# Variants of a minibinder against a UspA domain-containing protein

The target is a UspA domain-containing protein from Nitrososphaerota.

Target sequence: MFSNILIAVDGSESASKAFHRSVYLAEKCNSKLDLVHVVQCEVGGDSANTFDVIEELKDKAMKMLEEYRAEAAKNNVPIQIVIMQGDPAKVIIELAKAKSYDLIIMGTRGRSSFKELLIGSVSQKVMHHASCPVMVVR

Starting binder sequence: MKKEIMIVTGTLPDKNGEKQIVFIDFYQDGNLIEAEAWHKGKAFIKDYSYSLSELILKVLIEIIKEIQQ

Backbone model:
């Protein structure tokens, strides 16, 4: 059970909590764990050179994801790092179809009671469209 | 005193492929951690562990069994 897990992170504290839970699950289930970050860049109307901004964001993402991978390695959990560009929800949904994950783990944003919970638009779309279980950690 | 430490929202397809939503509240009372899972406004799973991560795994397995039976 849970042989192939996708964990999506955006650098938030809730994503960090979700990551730590995924490492434990992967260790106990002997799972393959893929760690994904989706770079999203909306450039103002007067900026034509988005390439340098996107590459800088990808470099920052790689440094962050390598820290996560190093931490998981302490528990003998190998991680495959995936950095993608585009709409986060669409990329995560398409990636999950392509690689047949049996669990998606992600964080949410904001604090609220459950009945007043604002699940971020990315998490909400993934929960709605994914064909496998989705776990959103707060 | 119980202290809420984490909330998890989960979705999974049931046996008919319909998306079901489950909410899990985690509370800590001293060294013991309690999880309570809710579906359609009713608590349907309650479990305990001294390890939050172990409890998450146990409860996820129980939820899948209950929702997909």
């Amino acid at each position: 059970m849970f042989s192939n897990i996708l964990i999506a992170v955006d650098g938030s504290e809730s994503a960090s909590k979700a990551f730590h839970r995924s490492v434990y699950l992967a260790e106990k289930c002997n799972s393959k764990l893929d760690l994904v970050h989706v770079v999203q860049c909306e450039v103002g109307g007067d900026s034509a050179n988005t390439f340098d901004v996107i590459e800088e964001l990808k470099d920052k993402a790689m440094k962050m994801l390598e820290e996560y991978r190093a931490e998981a390695a302490k528990n003998n959990v190998p991680i495959q790092i995936v950095i993608m560009q585009g709409d986060p929800a669409k990329v995560i949904i398409e990636l999950a179809k392509a690689k047949s994950y049996d669990l998606i783990i992600m964080g949410t944003r904001g604090r609220s009671s459950f009945k007043e919970l604002l699940i971020g638009s990315v998490s909400q779309k993934v929960m709605h469209h994914a064909s496998c279980p989705v776990m959103v950690v707060r | 005193m119980k202290k809420e430490i984490m909330i998890v929202t989960g979705t999974l397809p049931d046996k008919n492929g319909e998306k079901q939503i489950v909410f899990i509240d985690f509370y800590q009372d001293g060294n013991l951690i309690e999880a309570e899972a809710w579906h359609k406004g009713k608590a349907f799973i309650k479990d305990y562990s001294y390890s939050l991560s172990e409890l998450i795994l146990k409860v996820l397995i129980e939820i899948i069994k209950e929702i997909q039976q």

All structures and binding outcomes described here are computed predictions rather than measurements.

## F23V

The first variant makes the replacement F23V in the binder's second strand, where phenylalanine has no persistent contact with the target. With F23V applied, binding is predicted to be roughly maintained. Valine makes no lasting contact either, suggesting that the ring contributes little to the interface. The parent sequence, meaning the best design so far, remains the starting one.

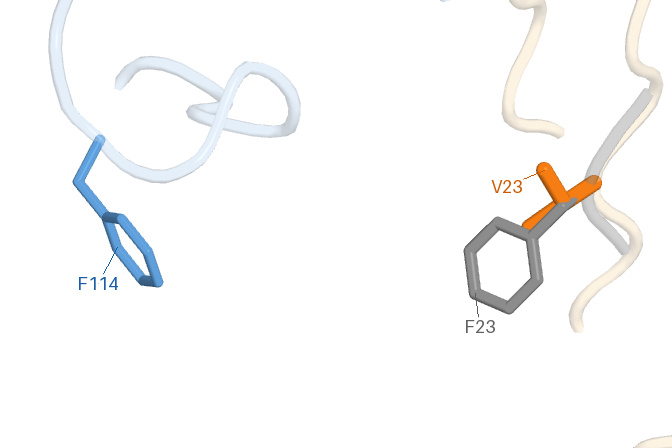
F23V is shown with target F114, with the old side chain in gray, the new one in orange and the target in blue. These views use one predicted model apiece and draw its polar contacts as dashes; the text counts only contacts that most of the models share.

## S53I and I61V

Two helix positions change together: S53, which rests against target Y24, and I61, which touches target M1. The variant is predicted to lower affinity and is set aside. It cannot be placed reliably on the target, so contacts offer no explanation, and neither replacement can be blamed alone.

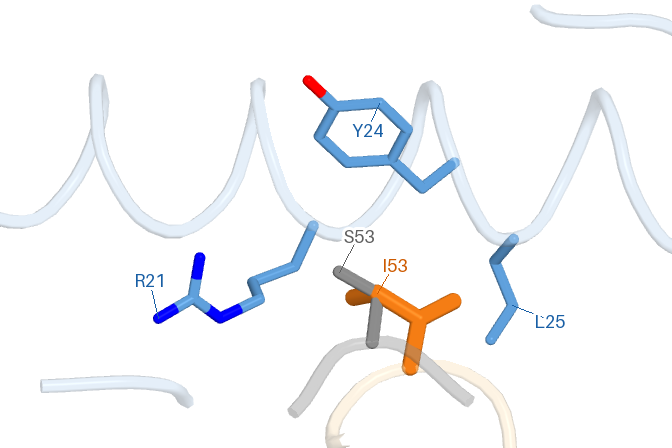
S53I is shown with target R21, Y24 and L25.

## I56E

Consider next I56E, at a helix position that lies against target R21 and M135. It is predicted to hurt binding, and isoleucine stays. The modelled complex is uncertain. Although glutamate could in principle pair with arginine, the cost of partly burying a charge beside methionine may outweigh that attraction.

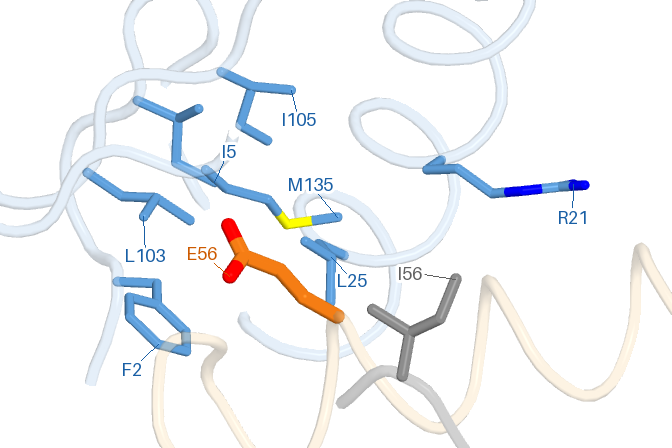
I56E is overlaid on the parent's pose, among target residues including R21, L25 and M135.

## K19S

On the binder's second strand, K19 hydrogen-bonds to the backbone of target A130. For K19S, the prediction is weaker binding, so lysine is retained. No dependable binding arrangement emerges, but serine is plausibly too short to reach the backbone that lysine contacts.

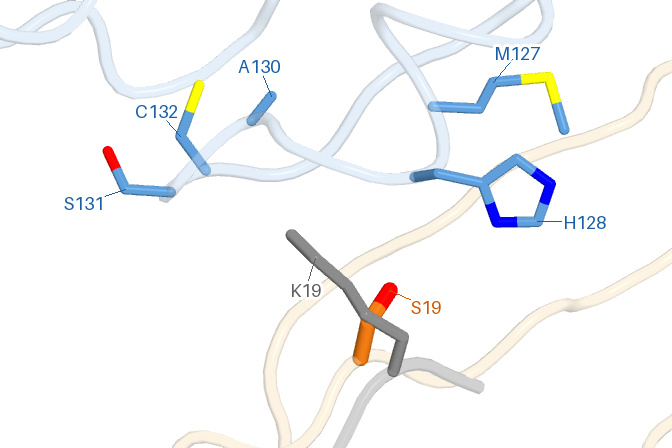
K19S appears with target M127, H128, A130, S131 and C132.

## I7K

I7K alters the binder's first strand, where I7 shares a backbone hydrogen bond with target R138. The resulting complex is predicted to be tighter than the parent's, and I7K is carried forward. Lysine keeps the backbone bond and also lies against R138. Elsewhere, binder M6 gains contact with target R21, while binder I61 loses target M1. Since lysine and arginine are both positive, attraction between them cannot explain the gain; altered packing may contribute.

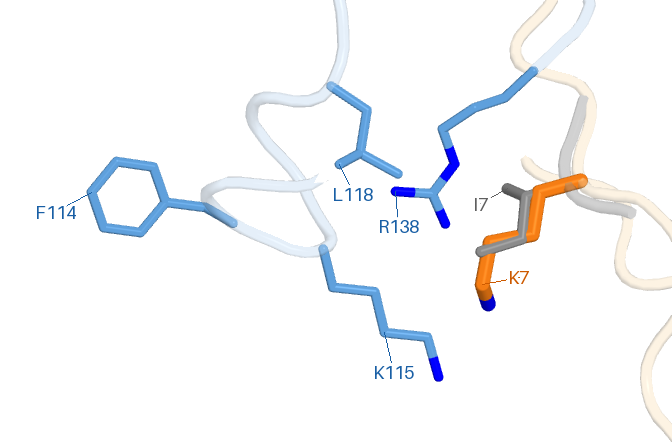
I7K is shown with target F114, K115, L118 and R138.

## E54F and L60F

This variant puts phenylalanine at two helix positions. In the parent sequence, E54 touches target Y24, and L60 sits among target F2, L25 and M135. With both replacements applied, predicted binding is greatly reduced, and neither is kept. The binder's placement becomes unreliable. A rigid ring may fit poorly where L60 sits, but the two effects cannot be separated.

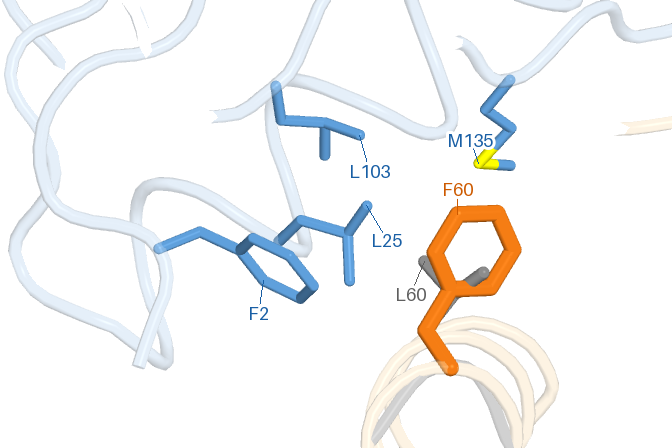
L60F is superposed on the parent's pose, with target F2, L25, L103 and M135.

## S51P

Binder S51 lies in the loop just before the helix and has no stable target contact. Variant S51P is predicted to lower affinity sharply and is discarded. There is no trustworthy pose to interpret. Proline restricts the backbone and removes both an amide hydrogen and serine's hydroxyl, so it may disturb the turn that positions the helix.

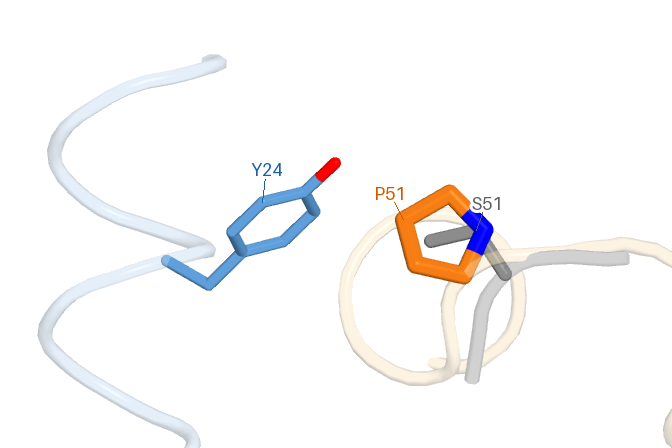
S51P is laid onto the parent's pose, with target Y24 drawn.

## K7Q

K7Q returns to the first strand, where lysine bonds through its backbone to target R138 and rests against that residue. The replacement is expected to hurt binding, so K7 stays. Glutamine preserves both interactions and adds a hydrogen bond to R138. Binder D25 gains a salt bridge with target K115, and binder S53 a hydrogen bond to target R21, while binder M6 loses its packing against R21. These contacts do not readily explain the decline: added polar bonds need not improve a design.

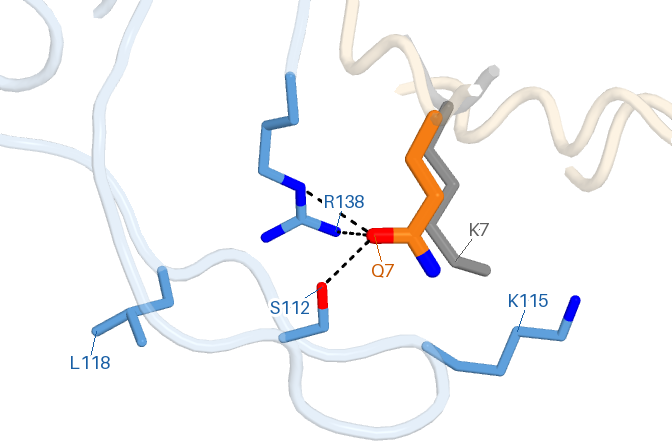
K7Q appears with target S112, K115, L118 and R138.

## S53D

S53D introduces a negative charge near the start of the binder's helix, where serine touches target Y24. The complex is predicted to be far tighter, and this variant becomes the parent sequence. Aspartate retains the Y24 contact and forms a salt bridge with target R21, although binder E54 loses its packing against Y24. Charge pairing is the likely benefit, and aspartate also generally suits the first turn of a helix.

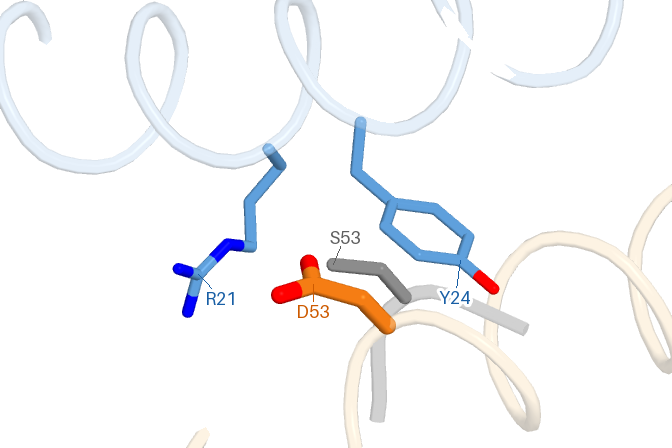
S53D is shown with target R21 and Y24.

## M6F and K19Y

Both replacements put aromatic rings on the binder's strands. M6 contacts target R21 and V137, while K19 lies against target H128 and hydrogen-bonds to the backbone of M127 and A130. With the pair applied, computed binding is much reduced, and the parent stands.

F6 keeps methionine's partners. Y19 contacts target H128, H129 and A130, bonding to the backbone of the latter two but not to M127. Other contacts appear elsewhere, while binder L60 loses target L25. The rearrangement may be unfavorable, but the loss cannot be assigned to either replacement.

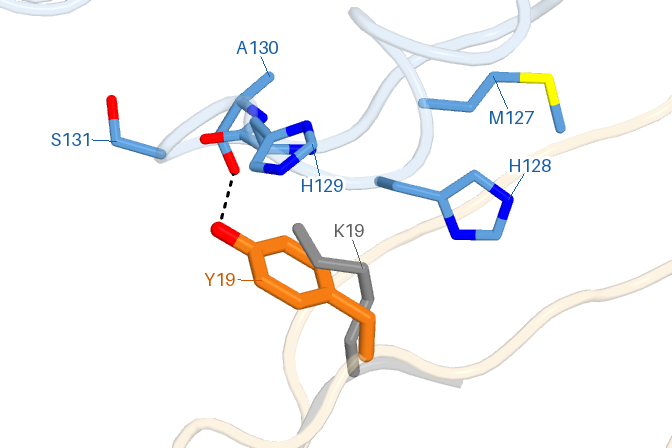
K19Y, from the double replacement, is shown with target M127 through S131.

## L60W

L60W enlarges the helix residue that meets target F2, L25 and M135. The variant is predicted to be affinity-lowering and is not retained. Tryptophan touches F2 and M135 but loses L25, and among other shifts, binder L57 exchanges target F2 for C29. This hydrophobic patch seems to suit leucine's shape better than a large ring, consistent with the earlier variant containing L60F.

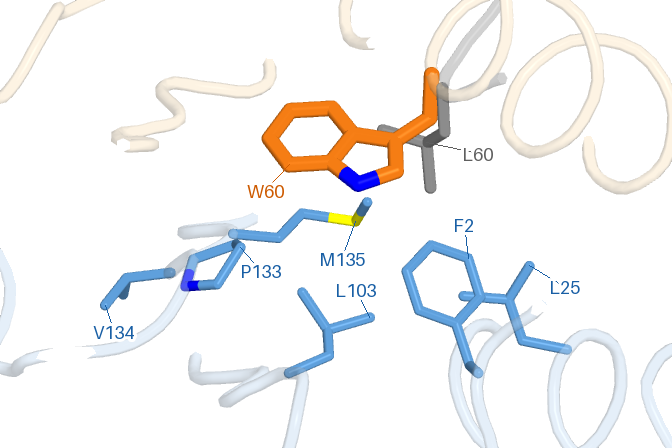
L60W appears among target residues including F2, L25 and M135.

## G10L

G10L adds a side chain to the binder's first strand, where glycine only grazes target V134. It is predicted to help binding and joins the parent sequence. Leucine settles against target M135, and binder L57 gains contact with target Y24. The gain plausibly comes from covering more nonpolar surface, and replacing flexible glycine may also steady the strand.

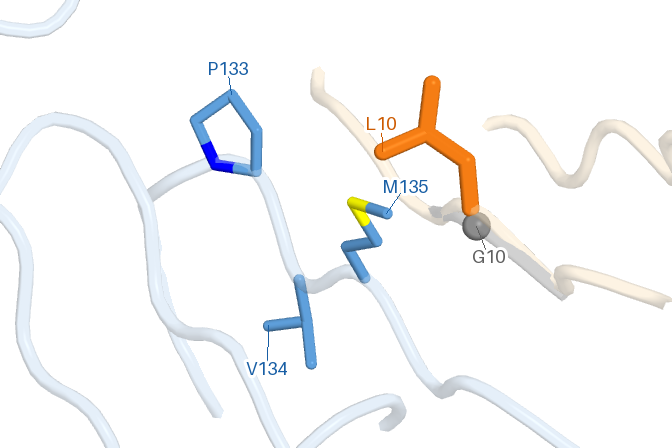
G10L is shown with target P133, V134 and M135.

## E54K

E54K reverses the charge of a helix residue that now only brushes target Y24. The prediction is essentially no difference in binding, so E54 remains. Lysine lies against Y24 and binder L52 gains contact with target R21, but these additions seem to matter little, as does the sign of the charge here.

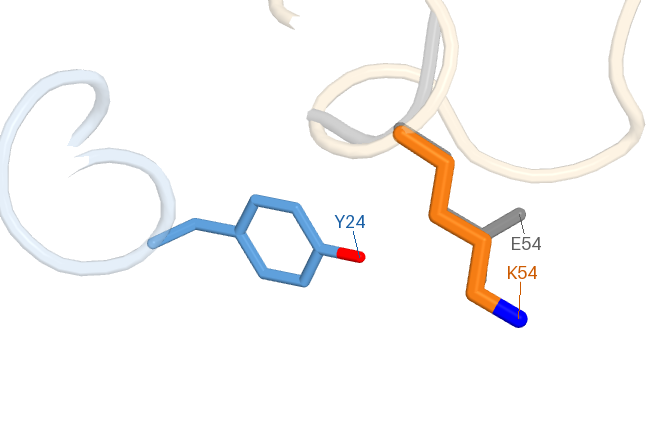
E54K is shown with target Y24.

## K19Y

Here K19Y is made alone. In the current parent sequence, lysine touches target H128 and hydrogen-bonds to the backbone of M127, H128 and A130. The modelled complex is looser with tyrosine, and lysine is kept. Y19 touches and bonds to A130 only. Lysine's flexible, positive tip probably suits the exposed carbonyls at the end of this target helix better than the hydroxyl of either tyrosine or serine.

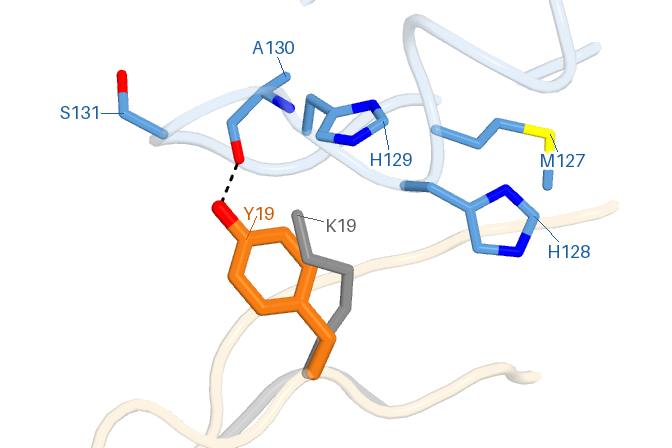
The single replacement K19Y appears with target M127 through S131.

## T11L

In the binder's first strand, T11 rests on target M127 and shares a backbone hydrogen bond with target V134. With T11L applied, binding is expected to fall steeply, and the variant is dropped. Leucine preserves both interactions, so the contacts do not account for the loss. One possibility is that the site has little room for a longer side chain.

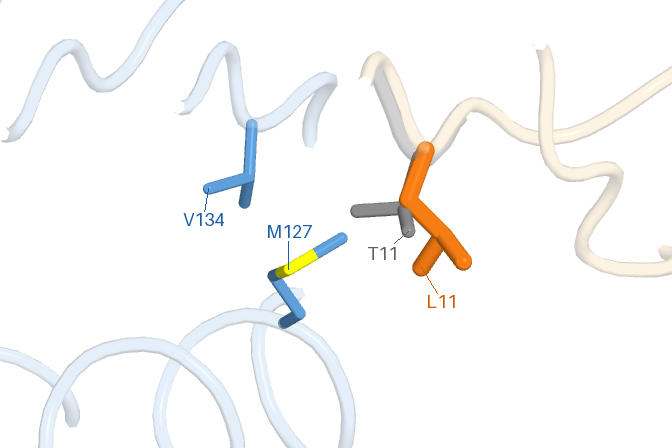
T11L is shown with target M127 and V134.

## T11A

T11A shortens the same threonine, which contacts target M127 and V134. This variant is predicted to roughly preserve affinity, leaving the parent unchanged. Alanine keeps the packing and the backbone bond, while binder L57 trades target Y24 for C29. Taken with T11L, this suggests that small size matters more here than threonine's hydroxyl.

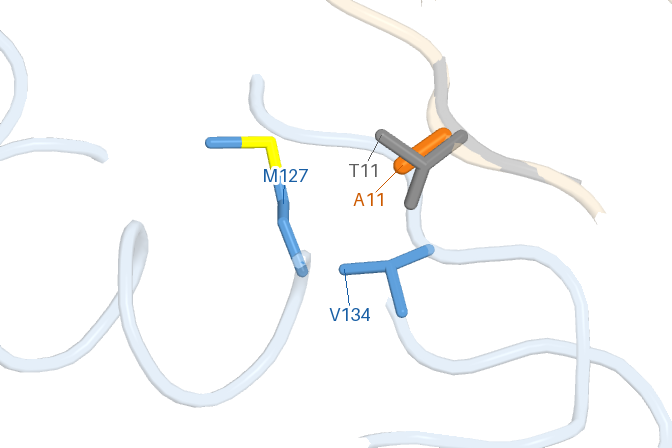
T11A is shown with target M127 and V134.

## D53Y

D53Y replaces the helix aspartate that forms a salt bridge with target R21 and touches Y24. It is predicted to hurt binding severely, so D53 stays. Tyrosine lies against both residues but cannot supply the charge pair. Among other shifts, binder K19 loses its bond to target H128, and binder L57 loses target Y24 and K28. The result supports the inference that negative charge is worth more than bulk at this position.

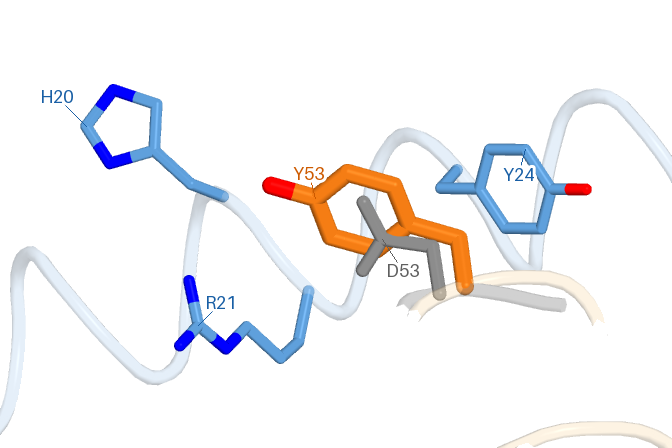
D53Y appears with target H20, R21 and Y24.

## I56L and I64F

Two isoleucines of the binder's helix change together: I56, against target R21, and I64, against target M1 and F2. The prediction is stronger binding, and both replacements are carried forward. Each keeps its partners, with L56 also reaching target M135 and F64 reaching target P133. Binder P13 and D53 gain packing against target P133 and R21, respectively, while binder V8 loses target V137. Fuller hydrophobic coverage is a plausible cause, though neither replacement can be credited alone.

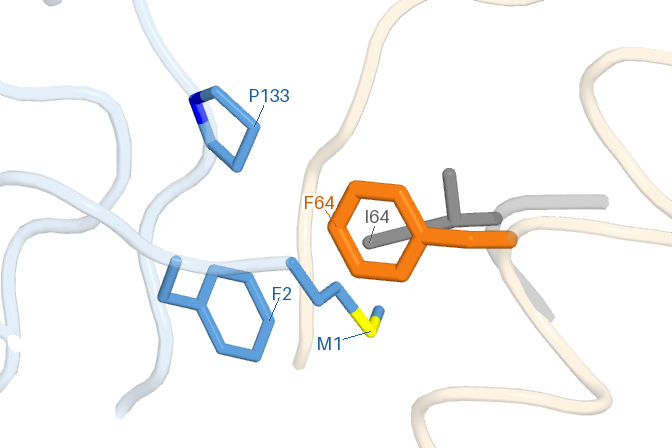
I64F is shown with target M1, F2 and P133.

## K7V

K7V replaces the strand lysine that lies against target R138 and bonds to its backbone. The complex is predicted to be about as tight as the parent's, so K7 is retained. Valine keeps only the backbone bond. Packing against R138 therefore seems dispensable in this background, and neither it nor charge explains the whole pattern across isoleucine, lysine, glutamine and valine.

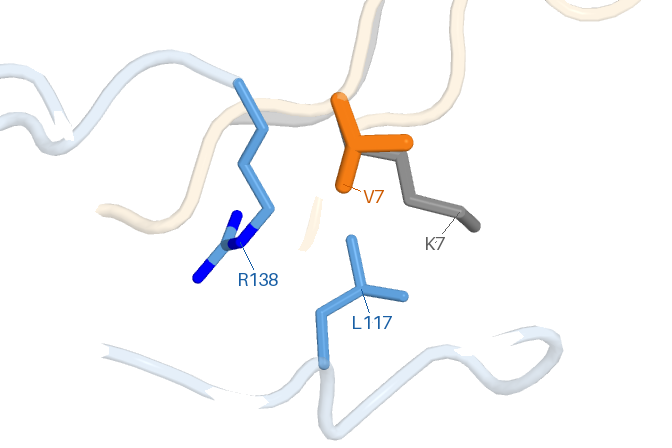
K7V appears with target L117 and R138.

## The resulting design and the target's preferences

The best design overall is the variant that adds I56L and I64F to I7K, G10L and S53D. It is predicted to bind far better than the starting sequence, and its interface is modelled with confidence.

Final binder sequence: MKKEIMKVTLTLPDKNGEKQIVFIDFYQDGNLIEAEAWHKGKAFIKDYSYSLDELLLKVLIEIFKEIQQ

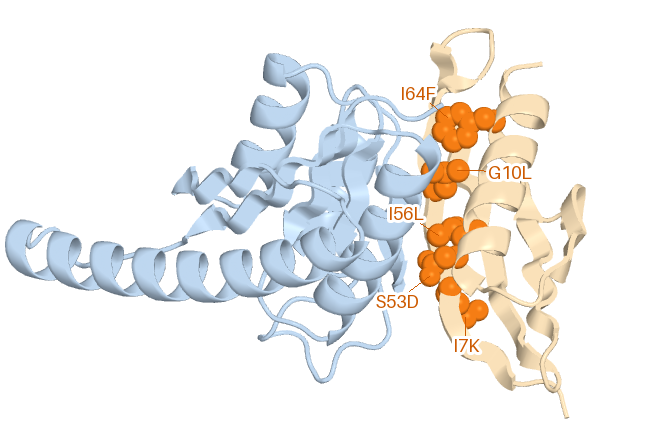
The final complex shows the target in pale blue, the binder in pale orange and side chains that differ from the start as orange spheres.

The predictions favor a binder that pairs with the target's strand, through backbone hydrogen bonds from binder positions 7, 9 and 11 to target R138, V136 and V134. Along this strand, they favor leucine at position 10 against target M135 and a small residue at position 11 against target M127. Position 7 accepts lysine or valine, with glutamine less favorable. On the second strand, lysine is preferred at position 19, where it reaches the backbone of target M127, H128 and A130.

On the binder's helix, the predictions favor aspartate at position 53, opposite target R21, followed by a nonpolar face. Leucines 56, 57 and 60 cover the surface around target F2, L25 and M135, and F64, tested only alongside L56, extends that face to target P133. Binder positions 23 and 54 tolerate valine and lysine, respectively.

The predictions argue against a negative charge at binder position 56, proline at 51, serine or tyrosine at 19, and bulkier side chains at 11, 53 or 60. Overall, they favor matching size and charge to each site over simply adding contacts.